Student: The target is a bacterial DinB family protein, with this sequence: MPRGETVVRRTFMDNALQLVIEMNEWTWNRFKADLSDVTPEEIDWRPLPQANTINAILKHLRVEAEWSLVSLEHGQQSPYQDTASVEQLTKSIPLDFARNLRELDELYTRFIAALRSTTLAALKEQTVLDQVFPGGTPHPAHLLSFRQPLHLALHWGQIRTIRNLYRKTRGEPERYFPENPTFPQ

The starting design is a 63-residue minibinder: MESLEEILFKAVYLAYKAGEEDNEFLLNKDGSLKTLEEILNDDEIMKEFKDAFNSIKKYFDEI

Computed backbone of the complex, before any changes:
């Protein structure tokens, strides 16, 4: 009974982590594919002078990805423990779309590799500080594992809206995504 | 009863739609676009994102 139930529960928890890994992989790969035809003309386009650009949103994604990875790797020993440290990280990252896209790809690759190298039980026991959501308090590290792709998805949708606004200025049709994402096999 | 697979990918879709539908929440009442900082502080957008996040968290709290 205890050994059989422990193995079944551990297998169930490891399968749950595997699905979260697939969630991360699917979201990142779909985002990259969607972004692959972005043009230099639209990267810095603003519908209004004060609006965000695709370039700025990508930089923000890199800031969040670096923070999340370092938090996962270092727990409460992360240097990114407060607003000031995150602001310093933000200032250190240039507004450089191509570089930030390459760095973001590497950061997501490392984040996923870190998830593959651990267990859900270990992640639940590890404590991280997350300044973005829910900010400023200790949390179990497994929360980062699914916050990451949700944060990416939110900004992916915002980028799609900016791109569709740009396409409207050019007389081009809007582009849509399926209402239900295909679950990877 | 929803499977974990359904919960995870529904949450991805809902977060994406929150960002995509943010035309209403990307715009200030005067029609100007919100800054990235204004979006992150928008309670309506953050509520939809938080609901997606919490649906997953609730599942993991139970296992």
């Amino acid at each position: 009974m205890p050994r059989g139930e422990t193995v079944v529960r551990r297998t169930f928890m490891d399968n749950a982590l595997q699905l979260v890994i697939e969630m991360n992989e699917w979201t990142w790969n779909r985002f990259k594919a969607d972004l692959s035809d972005v043009t230099p003309e639209e990267i810095d386009w603003r519908p209004l002078p004060q609006a965000n650009t695709i370039n700025a949103i990508l930089k923000h994604l890199r800031v969040e990805a670096e923070w999340s990875l370092v938090s996962l790797e270092h727990g409460q020993q992360s240097p990114y423990q407060d607003t000031a440290s995150v602001e310093q990280l933000t200032k250190s990252i240039p507004l450089d779309f191509a570089r930030n896209l390459r760095e973001l790809d590497e950061l997501y690759t490392r984040f996923i590799a870190a998830l593959r190298s651990t267990t859900l039980a270990a992640l639940k026991e590890q404590t991280v500080l997350d300044q973005v959501f829910p900010g400023g308090t200790p949390h179990p590290a497994h929360l980062l594992s699914f916050r990451q792709p949700l944060h990416l998805a939110l900004h992916w949708g915002q980028i799609r809206t900016i791109r569709n606004l740009y396409r409207k200025t050019r007389g081009e049709p809007e582009r849509y995504f399926p209402e239900n994402p295909t679950f990877p096999q | 009863m929803e499977s974990l697979e359904e919960i995870l990918f529904k949450a991805v879709y809902l977060a994406y739609k929150a960002g995509e539908e943010d035309n209403e929440f990307l715009l200030n009442k005067d029609g100007s676009l919100k800054t990235l900082e204004e979006i992150l502080n928008d309670d309506e957008i953050m509520k939809e994102f938080k609901d997606a996040f919490n649906s997953i968290k609730k599942y993991f709290d139970e296992i």

Where do they meet?

Tutor: The binder's first helix lies against target Leu19, Val20 and Met23 and reaches the stretch from Leu150 to Thr161. Its third helix covers a largely hydrophobic surface including target Phe133, Phe146 and Leu150, while its middle section approaches target Leu48, Asn52 and His60. All structures and binding effects here are computed predictions, not laboratory measurements.

Student: Each variant is compared with the incumbent, the best design so far. What happens with leucine 4 to arginine and lysine 50 to glycine?

Tutor: This is a far poorer predicted binder. Leu4 rests on target Ala16 and Leu19; arginine keeps Leu19 but trades Ala16 for Phe12. Gly50 loses the lysine's contact with target Phe133. A charge on a nonpolar patch and a flexible glycine in the third helix could both be costly.

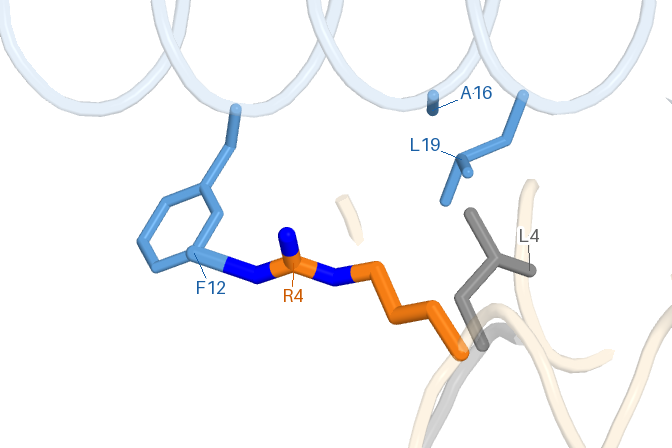
Leucine 4 to arginine near target Phe12, Ala16 and Leu19, with the old side chain gray, the new one orange and target residues blue. Each close-up shows one of several predicted models, with close polar atoms joined by dashes; the text follows the consensus of the predictions, so the two can differ.

Student: What about phenylalanine 53 to methionine with phenylalanine 60 to tyrosine?

Tutor: The modelled interface deteriorates sharply, leaving no reliable binding arrangement. Phe53 sits among target Phe133, Leu143, Phe146, Arg147 and Leu150, and Phe60 against target Ala16, Val20, Leu120 and His142. Methionine may fill its space less well, or tyrosine's hydroxyl may lack a partner.

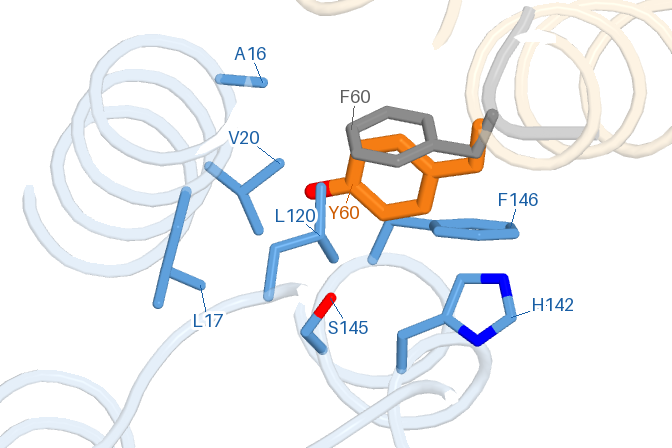
Phenylalanine 60 to tyrosine near target Ala16, Val20, Leu120 and His142.

Student: And leucine 4 to proline alone?

Tutor: It is predicted to bind worse. Proline loses target Ala16 and only grazes Leu19, probably because its compact ring lacks leucine's reach. New contacts from Ile56 to target Met23 and Leu150 do not make up the difference.

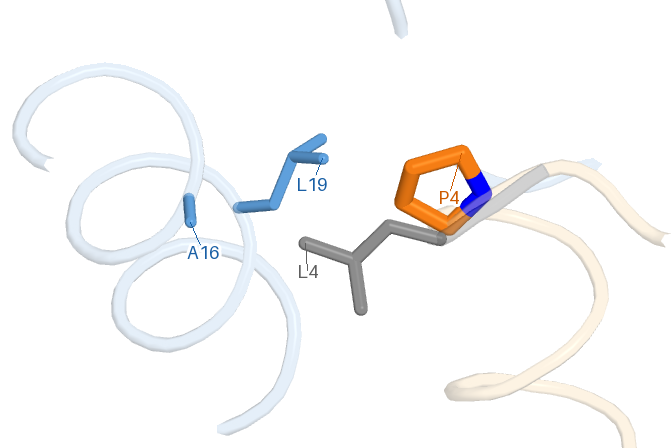
Leucine 4 to proline beside target Ala16 and Leu19.

Student: Suppose we combine tyrosine 16 to isoleucine with isoleucine 63 to valine.

Tutor: That is expected to reduce affinity greatly, and the binder's placement becomes uncertain. Tyr16 spans target Ala153, Trp156, Gly157, Arg160 and Phe177, while the terminal Ile63 touches target Phe12 and Leu120. Both replacements are shorter, so either might leave a gap.

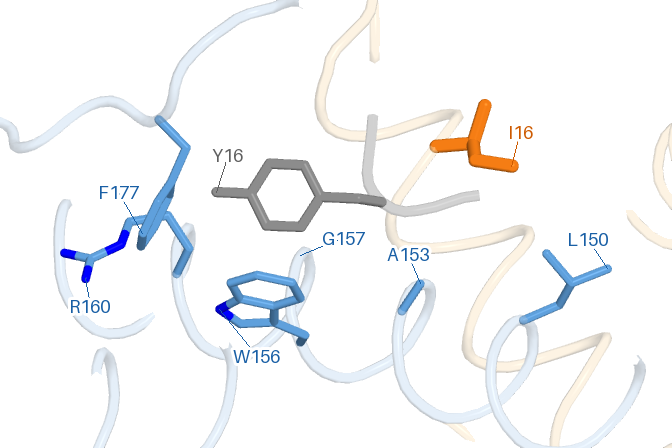
Tyrosine 16 to isoleucine, overlaid on the earlier pose, near target Trp156, Arg160 and Phe177.

Student: How do alanine 15 to arginine and leucine 33 to tyrosine fare?

Tutor: They are predicted to be very damaging, and no dependable complex emerges. Ala15 sits against target Leu150, where a long, charged side chain may not fit. Leu33, in a loop, touches target Leu48, but the tyrosine's share of the loss is unknown.

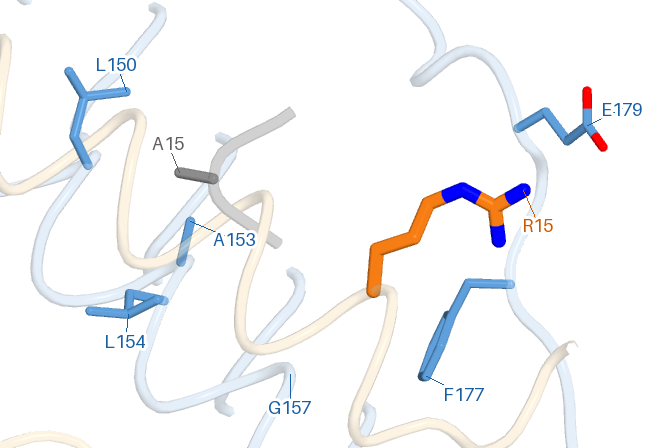
Alanine 15 to arginine, overlaid on the earlier pose, near target Leu150, Ala153 and Leu154.

Student: What if alanine 15 to tyrosine accompanies tyrosine 16 to isoleucine?

Tutor: The variant is predicted to bind far worse, with no trustworthy placement. A bulky ring may crowd target Leu150, while isoleucine may cover less of target Trp156 and its neighbours. The two effects cannot be separated.

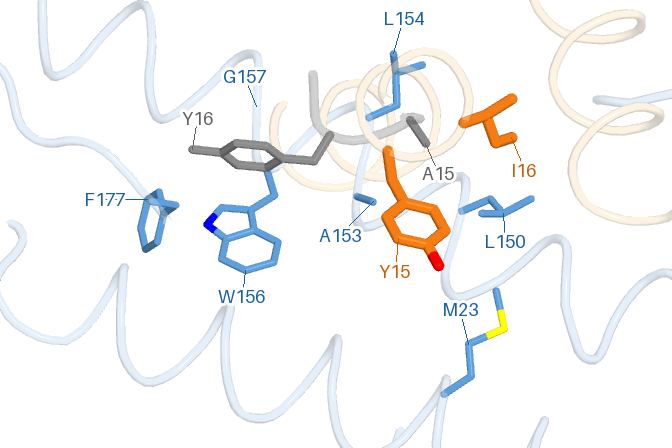
Alanine 15 to tyrosine and tyrosine 16 to isoleucine, overlaid on the earlier pose, near target Leu150 and Trp156.

Student: What comes of glutamate 20 to valine with isoleucine 56 to arginine?

Tutor: Predicted affinity falls steeply, and the binding mode is unresolved. Glu20 lies on target Gly157 and makes a backbone hydrogen bond with target Thr161, which branched valine might disturb. Ile56 meets target Phe146, a nonpolar contact that arginine may suit poorly.

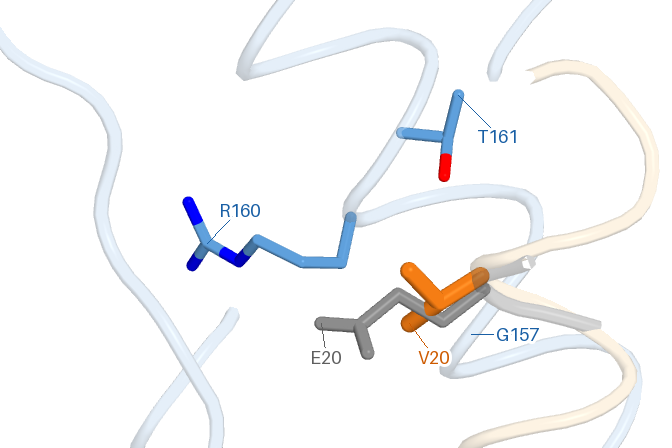
Glutamate 20 to valine near target Gly157, Arg160 and Thr161.

Student: Consider tyrosine 13 to asparagine and glycine 19 to threonine.

Tutor: They give a much poorer predicted binder that has no clear position on the target. Tyr13 leans on target Pro181, which asparagine may not reach. Gly19 skims target Leu154, Gly157, Gln158 and Thr161, so adding a side chain could push the helices apart.

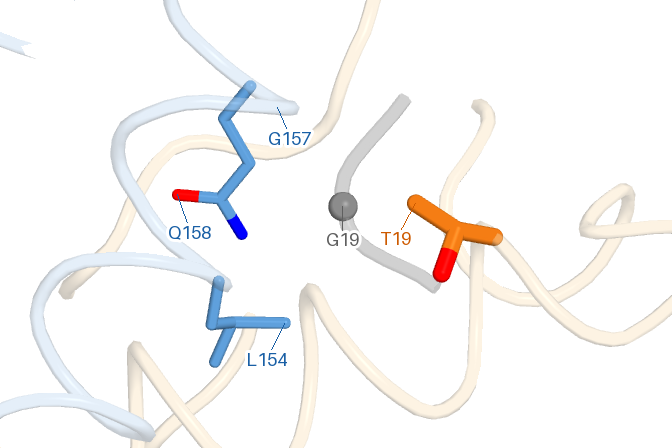
Glycine 19 to threonine, overlaid on the earlier pose, near target Leu154, Gly157 and Gln158.

Student: Does glutamate 5 to valine matter?

Tutor: It is predicted to be highly damaging, with no reliable complex. Glu5 only brushes target Leu19, so the contacts do not explain this. Glutamate generally stabilizes the start of a helix better than valine does, which may contribute.

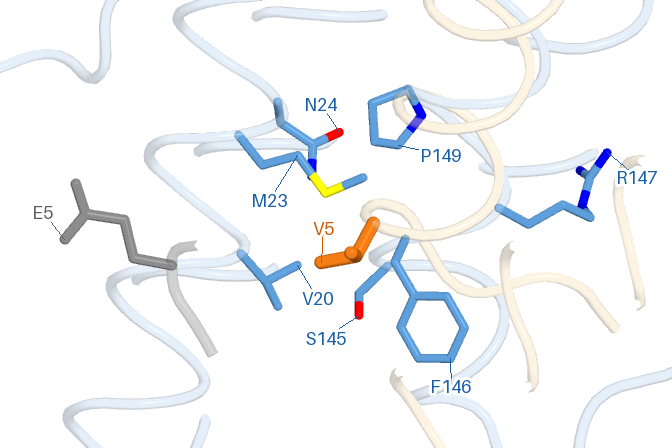
Glutamate 5 to valine, overlaid on the earlier pose, with target Val20, Met23 and Phe146.

Student: How about leucine 4 to phenylalanine with alanine 15 to serine?

Tutor: The modelled interface deteriorates. Phe4 keeps target Ala16 and Leu19 and adds Val20, while Ser15 still meets target Leu150, so the contacts offer no clear reason. The ring may fit awkwardly, or serine's hydroxyl may be unfavorable beside a leucine.

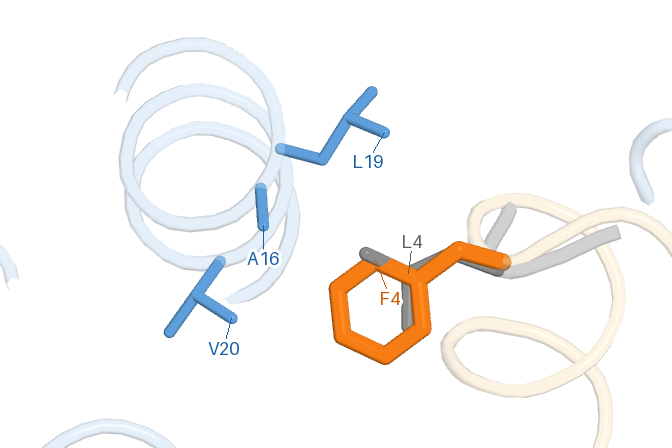
Leucine 4 to phenylalanine beside target Ala16, Leu19 and Val20.

Student: And tyrosine 16 to alanine by itself?

Tutor: This is expected to reduce affinity severely, and the binder no longer docks convincingly. As a single edit, it shows that this side chain matters in the starting design. A methyl group presumably cannot reach far enough across the surface around target Trp156.

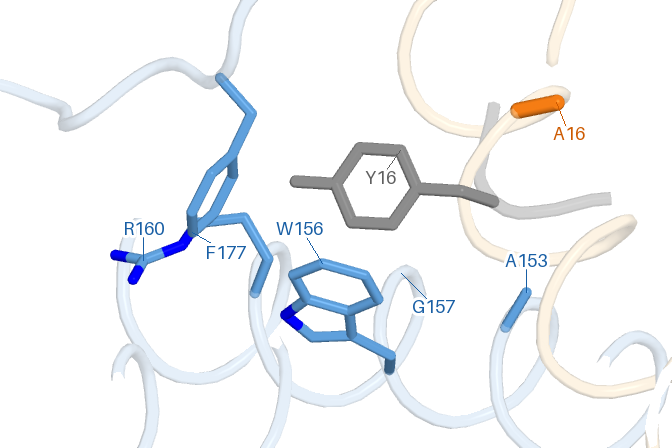
Tyrosine 16 to alanine, overlaid on the earlier pose, near target Ala153, Trp156 and Arg160.

Student: What does alanine 11 to glutamate do?

Tutor: The variant is predicted to bind much worse, without a settled arrangement. Ala11 makes only glancing contact with target Leu150. Glutamate probably forces extra bulk and a charge into a tight, nonpolar space.

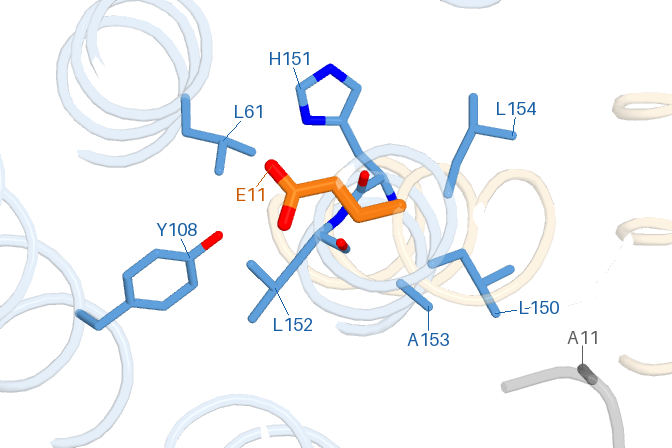
Alanine 11 to glutamate, overlaid on the earlier pose, near target Leu150, Ala153 and Leu154.

Student: What about leucine 33 to phenylalanine with phenylalanine 60 to leucine?

Tutor: This is a better predicted binder and becomes the incumbent. Where Leu33 touches target Leu48, Phe33 meets target Asn52, Ala56, Ile57 and His60. Leu60 gives up target Ala16, Val20 and Leu120 but keeps His142, adds Phe146 and retains the backbone hydrogen bond with Lys124. Nearby contacts shift too, with Ala11 settling onto target Leu150 and Phe53 leaving target Phe133. The ring may anchor the loop, or leucine may seat the third helix better; neither edit can take sole credit.

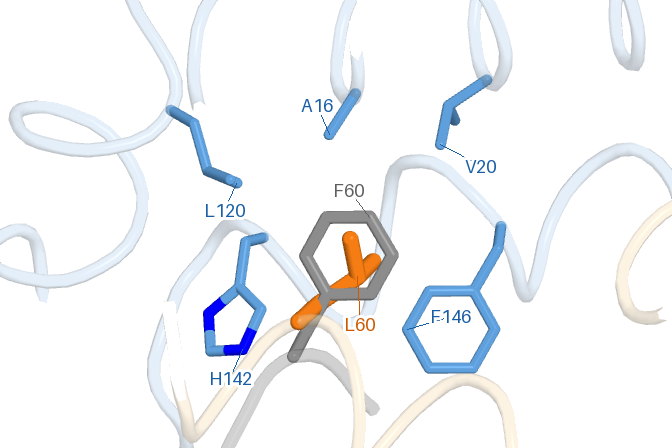
Phenylalanine 60 to leucine near target Val20, Leu120, His142 and Phe146.

Student: On that incumbent, how does leucine 27 to asparagine fare?

Tutor: It is predicted to be advantageous, so it is carried forward. Leu27, in a loop, lies against target Gln50, which asparagine hardly reaches, and a backbone hydrogen bond between Phe25 and target Asn52 disappears. These contacts do not explain the gain. Perhaps a small polar residue suits the loop's shape or its exposure to water.

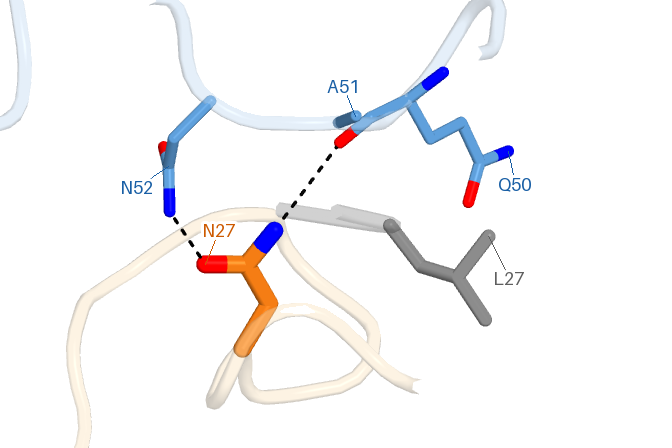
Leucine 27 to asparagine, with the old binder overlaid on the new pose, near target Gln50, Ala51 and Asn52.

Student: What happens on adding tyrosine 16 to glutamine and alanine 18 to valine?

Tutor: The modelled interface improves, and both edits join the incumbent. By now Tyr16 covers target Trp156, Gly157, Arg160, Pro181 and Phe183, hydrogen bonding to Arg160. Glutamine touches only target Ala153 and Trp156. Val18, however, reaches target Leu154, where alanine has no lasting contact. Asn23 and Leu26 also close onto target Gln158, and Asn27 forms a hydrogen bond with it.

The first helix seems to settle differently, although the responsible edit is unknown. The ring at position 16 is evidently dispensable here, perhaps because glutamine, unlike alanine, still reaches target Trp156.

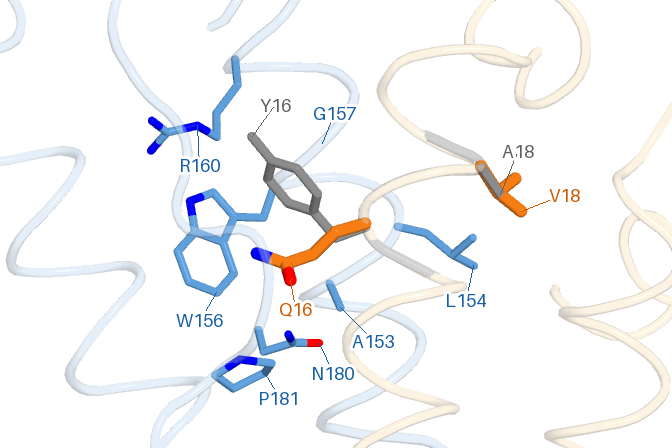
Tyrosine 16 to glutamine and alanine 18 to valine near target Ala153, Leu154, Trp156 and Arg160.

Student: And glutamate 20 to tyrosine?

Tutor: The result is a far poorer predicted binder, with no dependable placement. Glu20 still lies on target Gly157, with its backbone hydrogen bond to target Thr161. Tyrosine, like the earlier valine, removes the charge and changes the shape, and either change might upset this close approach.

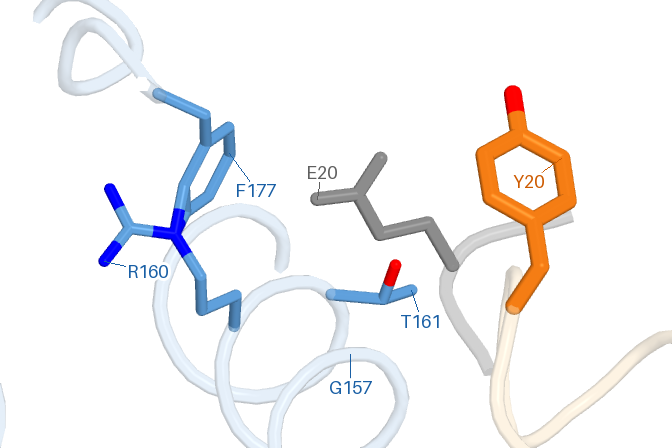
Glutamate 20 to tyrosine, overlaid on the earlier pose, near target Gly157, Arg160 and Thr161.

Student: How do valine 12 to leucine and aspartate 61 to glutamate compare with the incumbent?

Tutor: Together they are expected to reduce affinity greatly, leaving the binding mode in doubt. Val12 fits against target Met23, while Asp61 hydrogen bonds to target His142 and makes a backbone hydrogen bond with target Lys124. Each edit adds just one carbon, but that could crowd the first site or misalign the second.

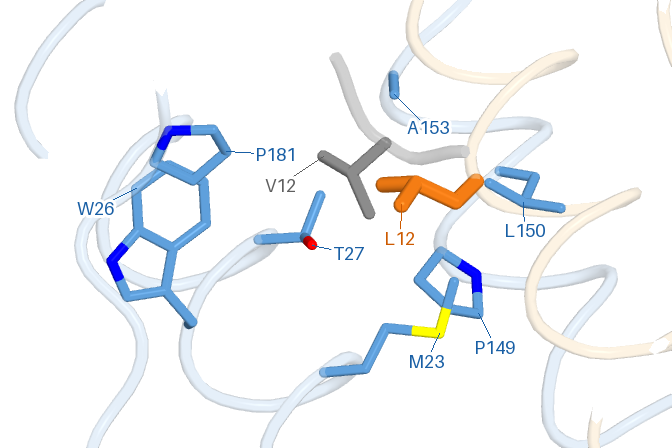
Valine 12 to leucine, overlaid on the earlier pose, near target Met23, Trp26 and Leu150.

Student: What about leucine 4 to phenylalanine with lysine 17 to arginine?

Tutor: The modelled interface deteriorates badly, and no convincing complex forms. Leu4 still rests on target Ala16 and Leu19, whereas Lys17 scarcely touches target Glu179. Phe4 appears in two poorer variants, suggesting an awkward fit, but is never tested alone.

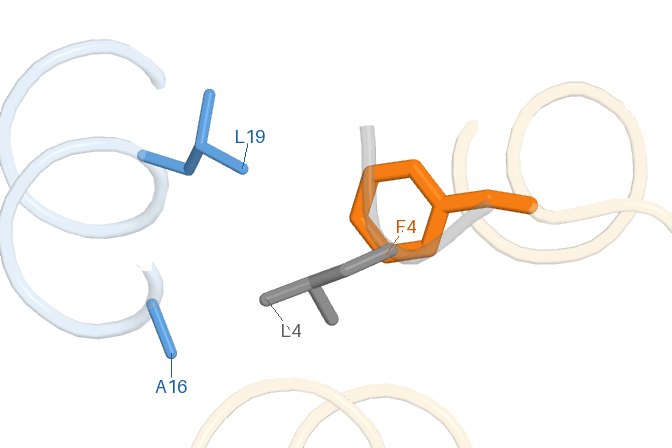
Leucine 4 to phenylalanine, overlaid on the earlier pose, beside target Ala16 and Leu19.

Student: Which design comes out best overall?

Tutor: The one carrying Gln16, Val18, Asn27, Phe33 and Leu60. It is predicted to bind far better than the starting design, with a confidently modelled interface. Its sequence is: MESLEEILFKAVYLAQKVGEEDNEFLNNKDGSFKTLEEILNDDEIMKEFKDAFNSIKKYLDEI

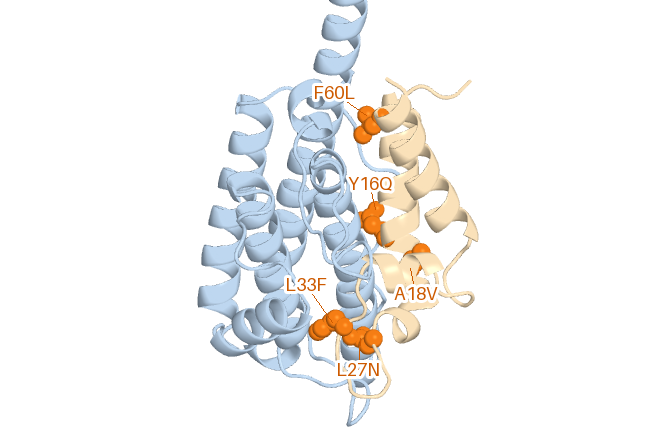
The whole final complex, with the target pale blue, the binder pale orange and side chains that differ from the start as orange spheres.

Student: So what does this target want from a binder?

Tutor: The predictions favor closely fitted nonpolar side chains along the first helix: Leu4, Leu8 and Val12 against the target's Ala16 to Met23 stretch, and Val18 against target Leu154. Positions 11, 15 and 19 appear to need very small residues. In the third helix, Phe53, Ile56 and Leu60 gather around target Phe146, while loop residue Phe33 lies by target Ile57 and His60.

Among polar residues, the predictions favor Asn27 at target Gln158, Glu20 beside target Thr161 and Asp61 at target His142, with Gln16 reaching target Trp156. They argue against bulk or charge facing target Leu150, alanine at position 16, and replacing Leu4, Glu5 or Glu20. Preferences drawn from paired edits remain tentative, and more contacts at one position do not always mean better predicted binding.